User: How can a small protein grip a site that combines the polar backbone of a strand, greasy helix faces and charged loops? The target is a peptidase S9 prolyl oligopeptidase catalytic domain-containing protein from Pseudomonadota, and the design is a 65-residue minibinder.

Target: MWGVSLGGYYAPRATAYERRIRACIALSGPFEWKEIWGTLPLLTREAFRVRSHCISEADALKNAASLSMKDAAVKIACPIFIVTGREDRLVPASHAERLAKAVSGPVELLIVEDGGHNANNRPYRYRSRTADWLAGQLGLPRI

Starting binder: MERSLADFLGRLDAGIVLPDGTIYVLSESAEDGQAIYDALKRLAPDLKVKVFRNPEDFFEEIRRN

This is the structural model for those sequences.
């Protein structure tokens, strides 16, 4: 319904403010929602408007403009693995690059060169890397 | 050569690891969520894994714990 990864934004944001979180994986999350608003499909903007209980698109934009990792990213001190597709037409890969640059802790950024949003068209380009990373965070053998 | 475990992980939207090693996984596809759960339990049977399909439930569980 949304078309844009809510988990890719909210998991890093939760990690910034919930200190007990020890590691985070996030796919294709916007760094700054207002920057992508004008390029989102009409159905995606309408879905945001409805879920945020806004009467107008202008109100929906105001709500979306408040969704930013600008102040939160620096608070992320635990390891984070960020995945994005180079060809992501919904959330440009620069958003993942900005997040990776802004976090305070260890960061790994995987850009799938021929991948779209959430790299869903190229699942084998990132799954082994994310699995190995996760195993490392859990103290398990590499796979 | 051993098959990559990534072939069985399914699509992950987000994941976090808690201090006791518990993993919360968000996957809005029930099929992909089950695949991730099965792969993680196969890798480490004692691993505590909770899978969420709904982002709001995922964030509420993080806040509560």
């Amino acid at each position: 319904m949304w078309g844009v990864s809510l988990g890719g934004y909210y998991a890093p944001r939760a990690t910034a403010y919930e200190r007990r979180i020890r590691a985070c994986i996030a796919l294709s999350g916007p760094f700054e929602w207002k920057e992508i608003w004008g390029t989102l499909p009409l159905l995606t903007r309408e879905a945001f408007r409805v879920r945020s209980h806004c009467i107008s698109e202008a109100d929906a934009l105001k709500n979306a403009a408040s969704l930013s990792m600008k102040d939160a990213a620096v608070k992320i001190a635990c390891p984070i693995f960020i995945v994005t597709g180079r060809e992501d037409r919904l959330v440009p890969a620069s958003h993942a690059e900005r997040l990776a640059k802004a976090v305070s802790g260890p960061v790994e950024l995987l850009i799938v060169e021929d991948g779209g949003h959430n790299a869903n068209n190229r699942p084998y380009r990132y799954r082994s890397r994310t699995a190995d990373w996760l195993a490392g965070q859990l103290g398990l053998p590499r796979i | 050569m051993e098959r990559s475990l990534a072939d069985f992980l399914g699509r992950l939207d987000a994941g976090i690891v808690l201090p006791d090693g518990t993993i919360y996984v968000l996957s809005e596809s029930a099929e992909d969520g089950q695949a991730i759960y099965d792969a993680l339990k196969r890798l480490a049977p004692d691993l505590k894994v909770k899978v969420f399909r709904n982002p709001e439930d995922f964030f509420e569980e993080i806040r509560r714990n």

Expert: It has to replace the hydrogen bonds that water loses while fitting its side chains to the surface. The starting design lays its first strand along the target's Arg22 to Leu27, with helices on either side. All structures and binding effects here are computed, not measured. Each variant is compared with the template, the best design so far.

User: What about valine in place of Leu12, glutamine in place of Asp13, glycine in place of Ala14 and isoleucine in place of Gly15? Leu12 and Gly15 meet target Ile25, Asp13 pairs with target Leu27, and Ala14 touches target Gly7.

Expert: The predicted effect is strongly negative, with no reliable binding arrangement. Isoleucine may crowd a space that suits glycine, but simultaneous changes obscure the cause.

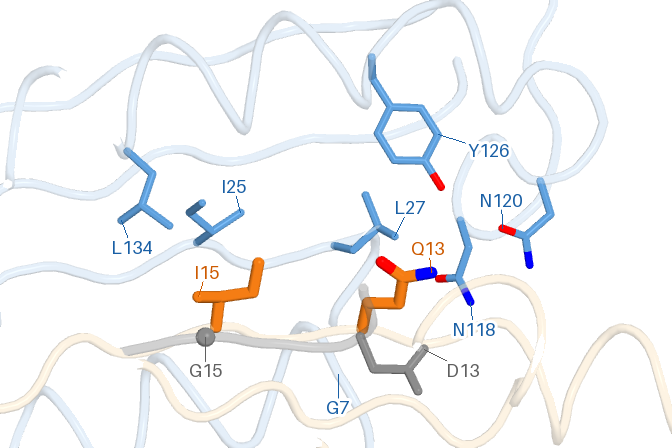
Glutamine in place of Asp13 and isoleucine in place of Gly15 near target Gly7, Ile25 and Leu27, with old side chains gray, new ones orange and target residues blue. Throughout, dashed lines are the polar contacts of just the one model drawn; the text counts only contacts that most of the models share.

User: And serine in place of Val17, with isoleucine in place of Leu18? Val17 pairs with target Arg22 and Ala23 and touches target Leu138; Leu18 grazes target Arg20 to Arg22.

Expert: This is expected to be a much weaker binder, and the model cannot place it confidently. Serine plausibly gives up valine's nonpolar contact and its preference for strands.

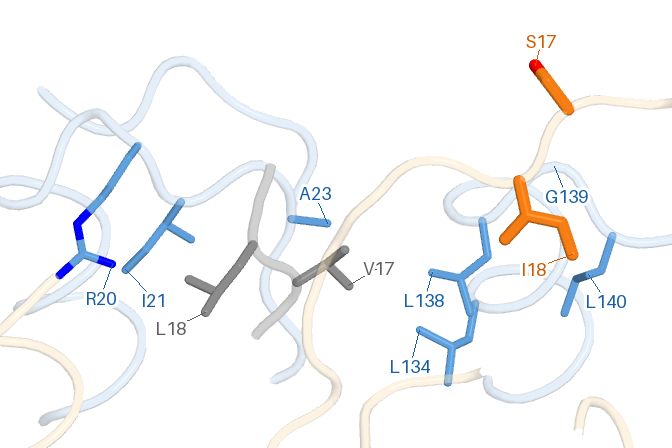
Serine in place of Val17 and isoleucine in place of Leu18, laid onto the earlier pose near target Arg20, Ala23 and Leu138.

User: Methionine in place of Leu9 and leucine in place of Phe59? The old residues touch target Ala131 and Tyr10, respectively.

Expert: The pair is expected to enhance affinity greatly and becomes the template. Met9 lies along target Arg127, Thr130, Ala131 and Leu134, binder Leu5 also reaches that alanine, and Leu59 keeps the tyrosine contact. Methionine's flexible chain probably follows the helix face better, though neither change is tested alone.

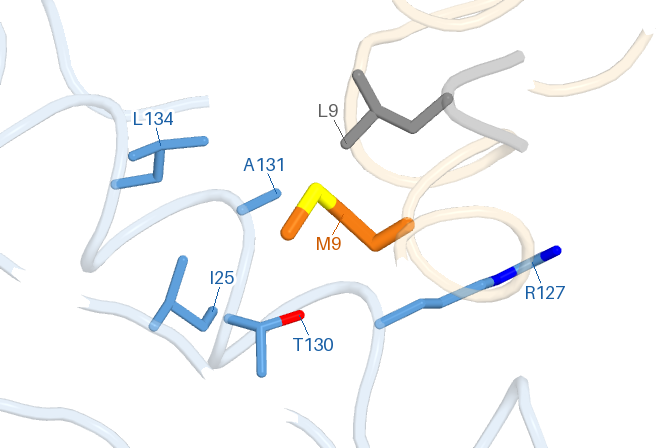
Methionine in place of Leu9 near target Arg127, Thr130, Ala131 and Leu134, with the old binder laid onto the new pose.

User: Leucine in place of Ala44 and glutamine in place of Ile62? Ala44 touches target Leu140; Ile62 touches target Glu18 and makes a backbone hydrogen bond to target Arg20.

Expert: The calculation strongly disfavors this and finds no dependable complex. Either added bulk at 44 or added polarity at 62 could be responsible.

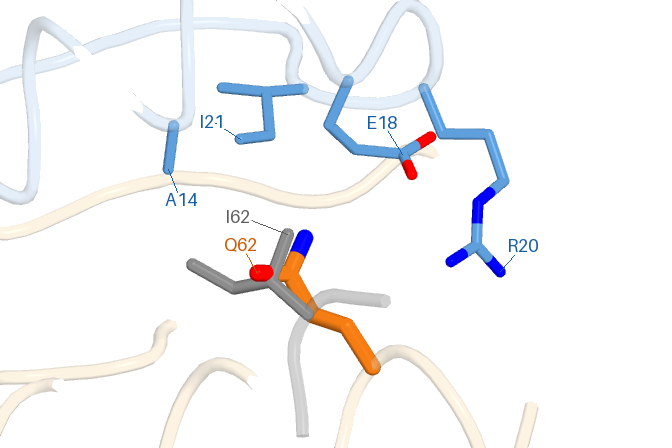
Glutamine in place of Ile62 near target Ala14, Glu18, Arg20 and Ile21.

User: Take serine in place of Asp13, leucine in place of Ala14, arginine in place of Leu40 and methionine in place of Pro55. In order, these meet target Leu27, Gly7, Leu138 (faintly), and Leu6 with Tyr10.

Expert: They are predicted to be highly deleterious, leaving the docking uncertain. Leucine may not fit against the target's glycine, and arginine may disturb the binder's own core.

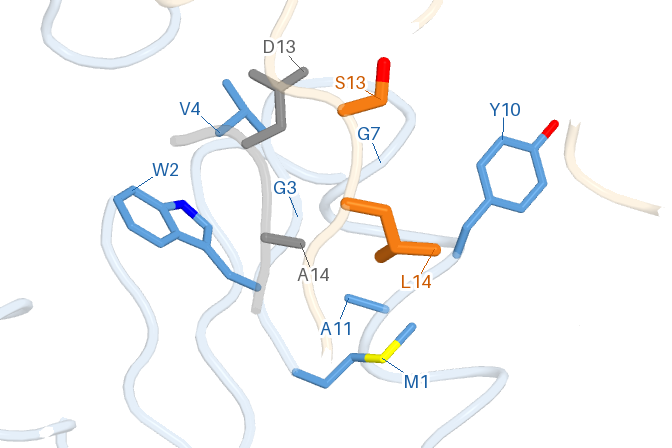
Leucine in place of Ala14 and serine in place of Asp13 near target Val4, Gly7 and Tyr10.

User: Consider valine in place of Ile23, histidine in place of Leu26, valine in place of Ile62 and glutamate in place of Asn65. Ile23 touches target Leu134 and Leu138, Leu26 touches target Gly7, and the other two hydrogen-bond to target Arg20.

Expert: Affinity is expected to fall sharply. The glycine contact and hydrogen bonds persist, and Val62 trades target Glu18 for Ile21. Val23 no longer reaches target Leu134, so poorer nonpolar coverage may contribute.

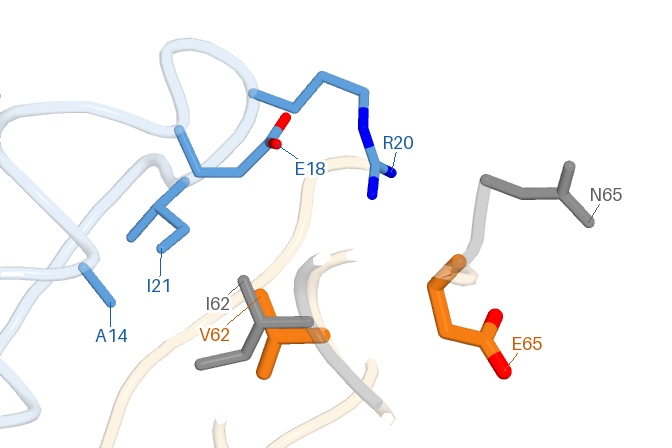
Valine in place of Ile62 and glutamate in place of Asn65 near target Glu18, Arg20 and Ile21.

User: What of glutamate in place of Gly21, isoleucine in place of Pro55, phenylalanine in place of Leu59 and tyrosine in place of Asn65? Gly21 skims target Leu138, Pro55 and Leu59 share target Tyr10, and Asn65 bonds to target Arg20.

Expert: The predicted effect is very negative, and no trustworthy placement emerges. The starting design accommodates Phe59, so suspicion falls more on the others, perhaps the loss of glycine's or proline's special backbone geometry.

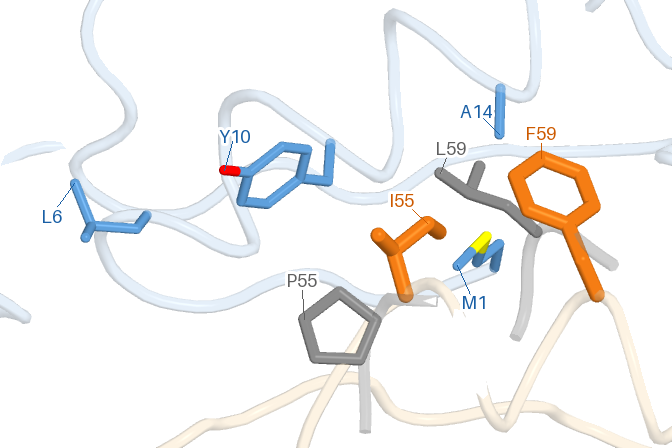
Isoleucine in place of Pro55 and phenylalanine in place of Leu59 near target Leu6, Tyr10 and Ala14.

User: Glutamate in place of Pro19 and phenylalanine in place of Glu56? Pro19 rests against target Arg20, while Glu56 has no consistent partner.

Expert: This is predicted to be beneficial and becomes the template. Glu19 forms a backbone hydrogen bond with target Arg20, perhaps using the amide hydrogen that proline lacks. Phe56 meets target Tyr10 and Arg51. Binder Asp13 also gains a bond to target Asn118, and Leu18 engages target Ile21 and Arg22. Either change could drive the gain.

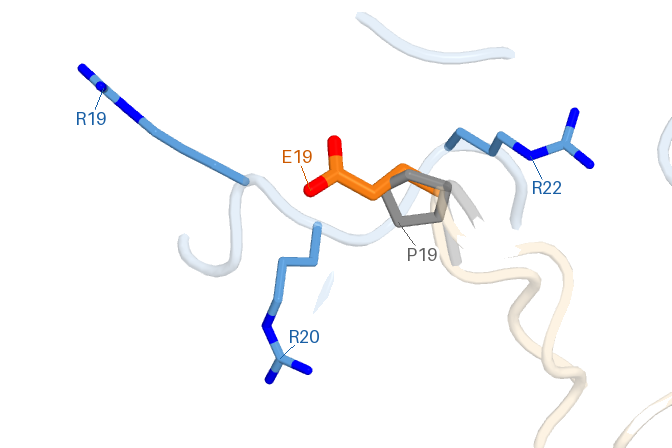
Glutamate in place of Pro19 near target Arg19, Arg20 and Arg22.

User: Tryptophan in place of Leu12 and alanine in place of Leu47? The leucines touch target Ile25 and Leu138, respectively.

Expert: A far weaker binder is expected. Trp12 keeps its partner, but Ala47 loses contact. The binder's first helix gains some contacts, while Leu5 leaves target Ala131 and Met9 leaves target Arg127 and Thr130. The large ring may be displacing that helix.

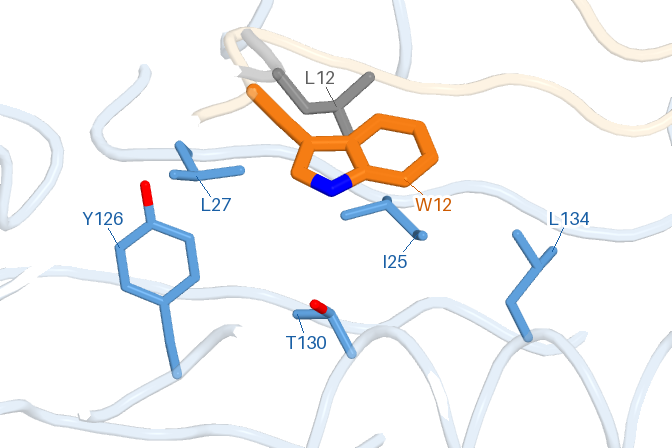
Tryptophan in place of Leu12 near target Ile25, Tyr126, Thr130 and Leu134.

User: How about glutamine in place of Asp13, aspartate in place of Glu28, methionine in place of Phe58 and leucine in place of Ile62? Asp13 bonds to target Leu27 and Asn118, Glu28 brushes the target's N-terminus, Phe58 touches target Ala11, and Ile62 meets target Glu18 and Arg20.

Expert: The calculation favors this set, making it the template. Gln13 retains the strand pairing and gives up target Asn118, but touches target Ser5 and hydrogen-bonds to the backbone of target Gly7. Asp28 reaches target Met1, Met58 and Leu62 keep their predecessors' partners, and Phe56 loses target Arg51. Glutamine's longer reach may help, suggesting that its earlier poor showing came from the accompanying changes.

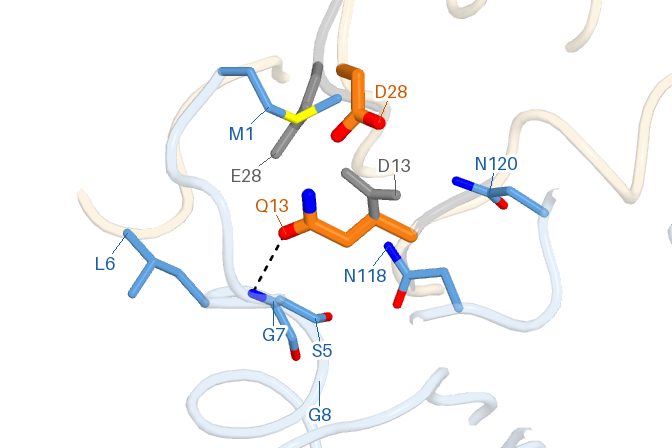
Glutamine in place of Asp13 and aspartate in place of Glu28 near target Met1, Ser5, Gly7 and Asn118.

User: Tyrosine in place of Gln13 and glutamate in place of Ile23? That alters the contacts with target Ser5 and Gly7, and with target Leu134 and Leu138.

Expert: The predicted effect is heavily negative. Tyr13 keeps the strand pairing but turns to target Val4 and Asn118, losing the bond to the glycine. Glu23 touches only target Leu134, and a charge against that greasy surface is probably costly.

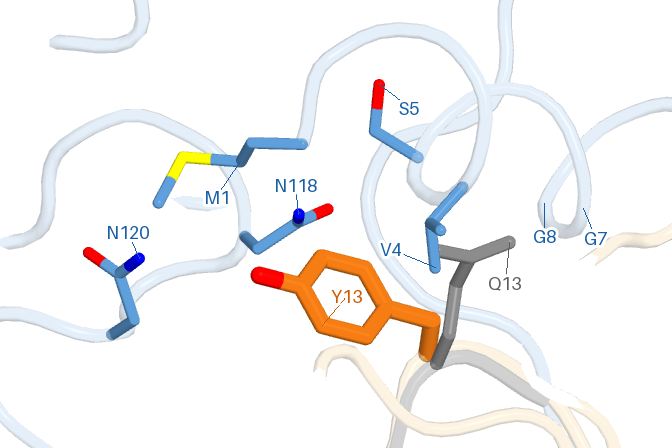
Tyrosine in place of Gln13 near target Val4, Ser5, Gly7 and Asn118.

User: Phenylalanine in place of Leu26 and methionine in place of Leu59? Leu26 touches target Gly7; Leu59 now only grazes target Tyr10 and Ala14.

Expert: This is predicted to be neutral, so the template stays. Phe26 adds target Leu6 and Met59 settles against target Ala14, while Asp28 loses target Met1. Both positions seem to tolerate these nonpolar substitutes.

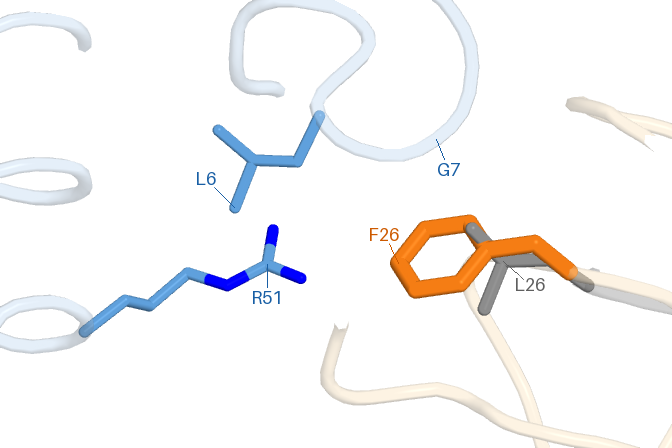
Phenylalanine in place of Leu26 near target Leu6, Gly7 and Arg51.

User: Glutamine in place of Val17 and arginine in place of Phe56? Val17 lies against target Arg22, Ala23 and Leu138, and Phe56 against target Tyr10.

Expert: These are expected to reduce affinity. Gln17 preserves the strand pairing and bonds to the backbone of target Gln137, but loses valine's packing. Arg56 finds no lasting partner. The new hydrogen bond apparently cannot repay the lost nonpolar contacts.

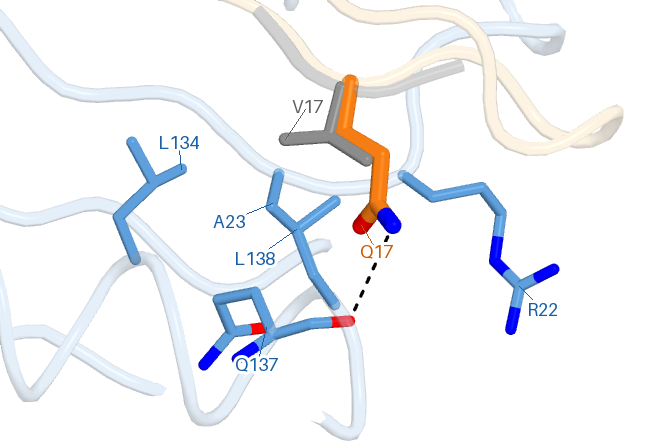
Glutamine in place of Val17 near target Arg22, Ala23, Gln137 and Leu138.

User: Phenylalanine in place of Gln13 and serine in place of Val17? Both old residues pair with the target strand, and their side chains reach target Gly7 and Leu138, respectively.

Expert: The calculation disfavors this by a wide margin, yielding no credible complex. Phenylalanine cannot make glutamine's side-chain hydrogen bond, and serine offers little nonpolar surface, so both ends of the strand may suffer.

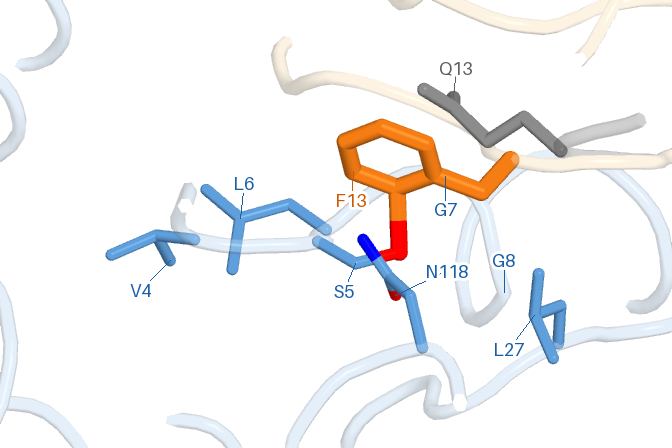
Phenylalanine in place of Gln13 near target Ser5, Gly7 and Leu27.

User: Glutamine in place of Glu19 and arginine in place of Ile23? Glu19 bonds to target Arg20, and Ile23 covers target Leu134 and Leu138.

Expert: The pair is predicted to be severely deleterious. Gln19 keeps the backbone bond, and Arg23 still touches both leucines, even bonding to the backbone of target Leu134. However, its charge sits near target Arg22, and Met9 loses target Leu134. Repulsion and crowding are plausible causes.

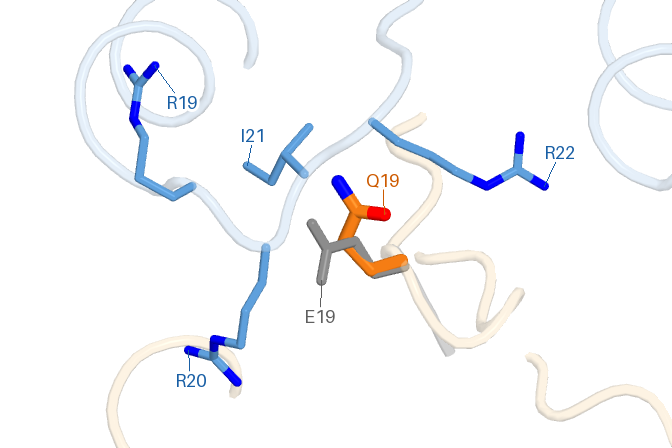
Glutamine in place of Glu19 near target Arg19, Arg20 and Arg22.

User: Valine in place of Leu18 and glutamate in place of Leu62? Leu18 touches target Ile21; Leu62 meets target Glu18 and Arg20.

Expert: Expect a much weaker binder. Glu62 forms a salt bridge with target Arg20 but also approaches the like charge of target Glu18, which may cancel the benefit. Val18 shifts to target Arg20, and binder Leu26 and Met58 lose target Gly7 and Ala11.

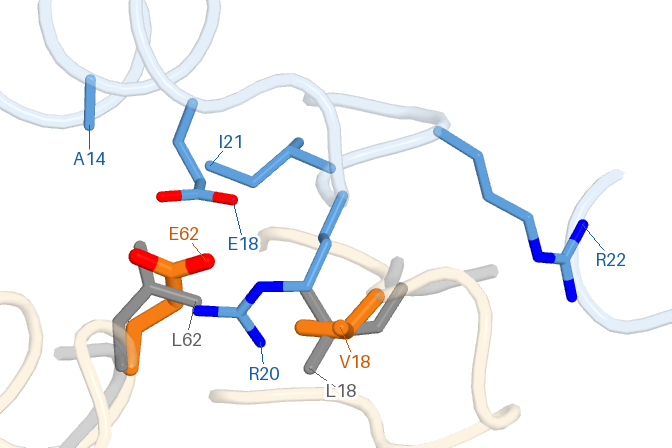
Glutamate in place of Leu62 and valine in place of Leu18 near target Glu18, Arg20 and Ile21.

User: Phenylalanine in place of Leu18 and arginine in place of Glu19? These currently sit against target Ile21 and Arg20.

Expert: A large drop in affinity is predicted. Phe18 pairs with target Arg22 and Ala23, the template's partners for Val17, and Leu12 moves from target Ile25 to Leu27, suggesting that the strand slips out of register. Arg19 of the binder gains a salt bridge with target Glu18 but sits near positive target Arg20 and loses the backbone bond to it.

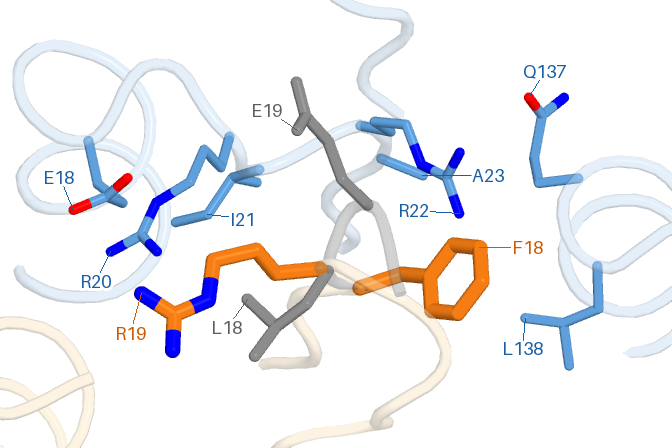
Phenylalanine in place of Leu18 and arginine in place of Glu19 near target Glu18, Arg20, Arg22 and Leu138.

User: Which design comes out best, and what does this target want?

Expert: The best carries Met9, Gln13, Glu19, Asp28, Phe56, Met58, Leu59 and Leu62. It is expected to be a much stronger binder than the start, with a confidently modelled interface.

Final binder: MERSLADFMGRLQAGIVLEDGTIYVLSDSAEDGQAIYDALKRLAPDLKVKVFRNPFDMLEELRRN

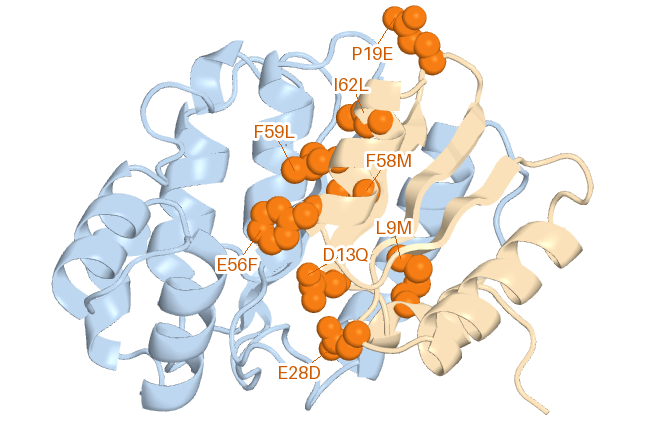
The whole final complex, with the target pale blue, the binder pale orange and side chains that differ from the start as orange spheres.

Since the changes come in groups, individual preferences are inferences. The predictions favor a binder strand paired in register with target Arg20 to Leu27, with a hydrogen-bonding glutamine at 13, small residues at 14 and 15, valine at 17, leucine at 18 and glutamate at 19.

Around it they favor nonpolar side chains: Met9 along the target's Arg127 to Leu134 helix face, Leu12 on target Ile25, Ile23 and Leu47 on target Leu138, Pro55 and Phe56 on target Tyr10, and Leu62 beside target Glu18. They disfavor variants with aromatic rings at 12, 13 or 18, polar residues at 17 or 62, or either charge at 23. New salt bridges bring no predicted gain in the variants where a like charge lies alongside.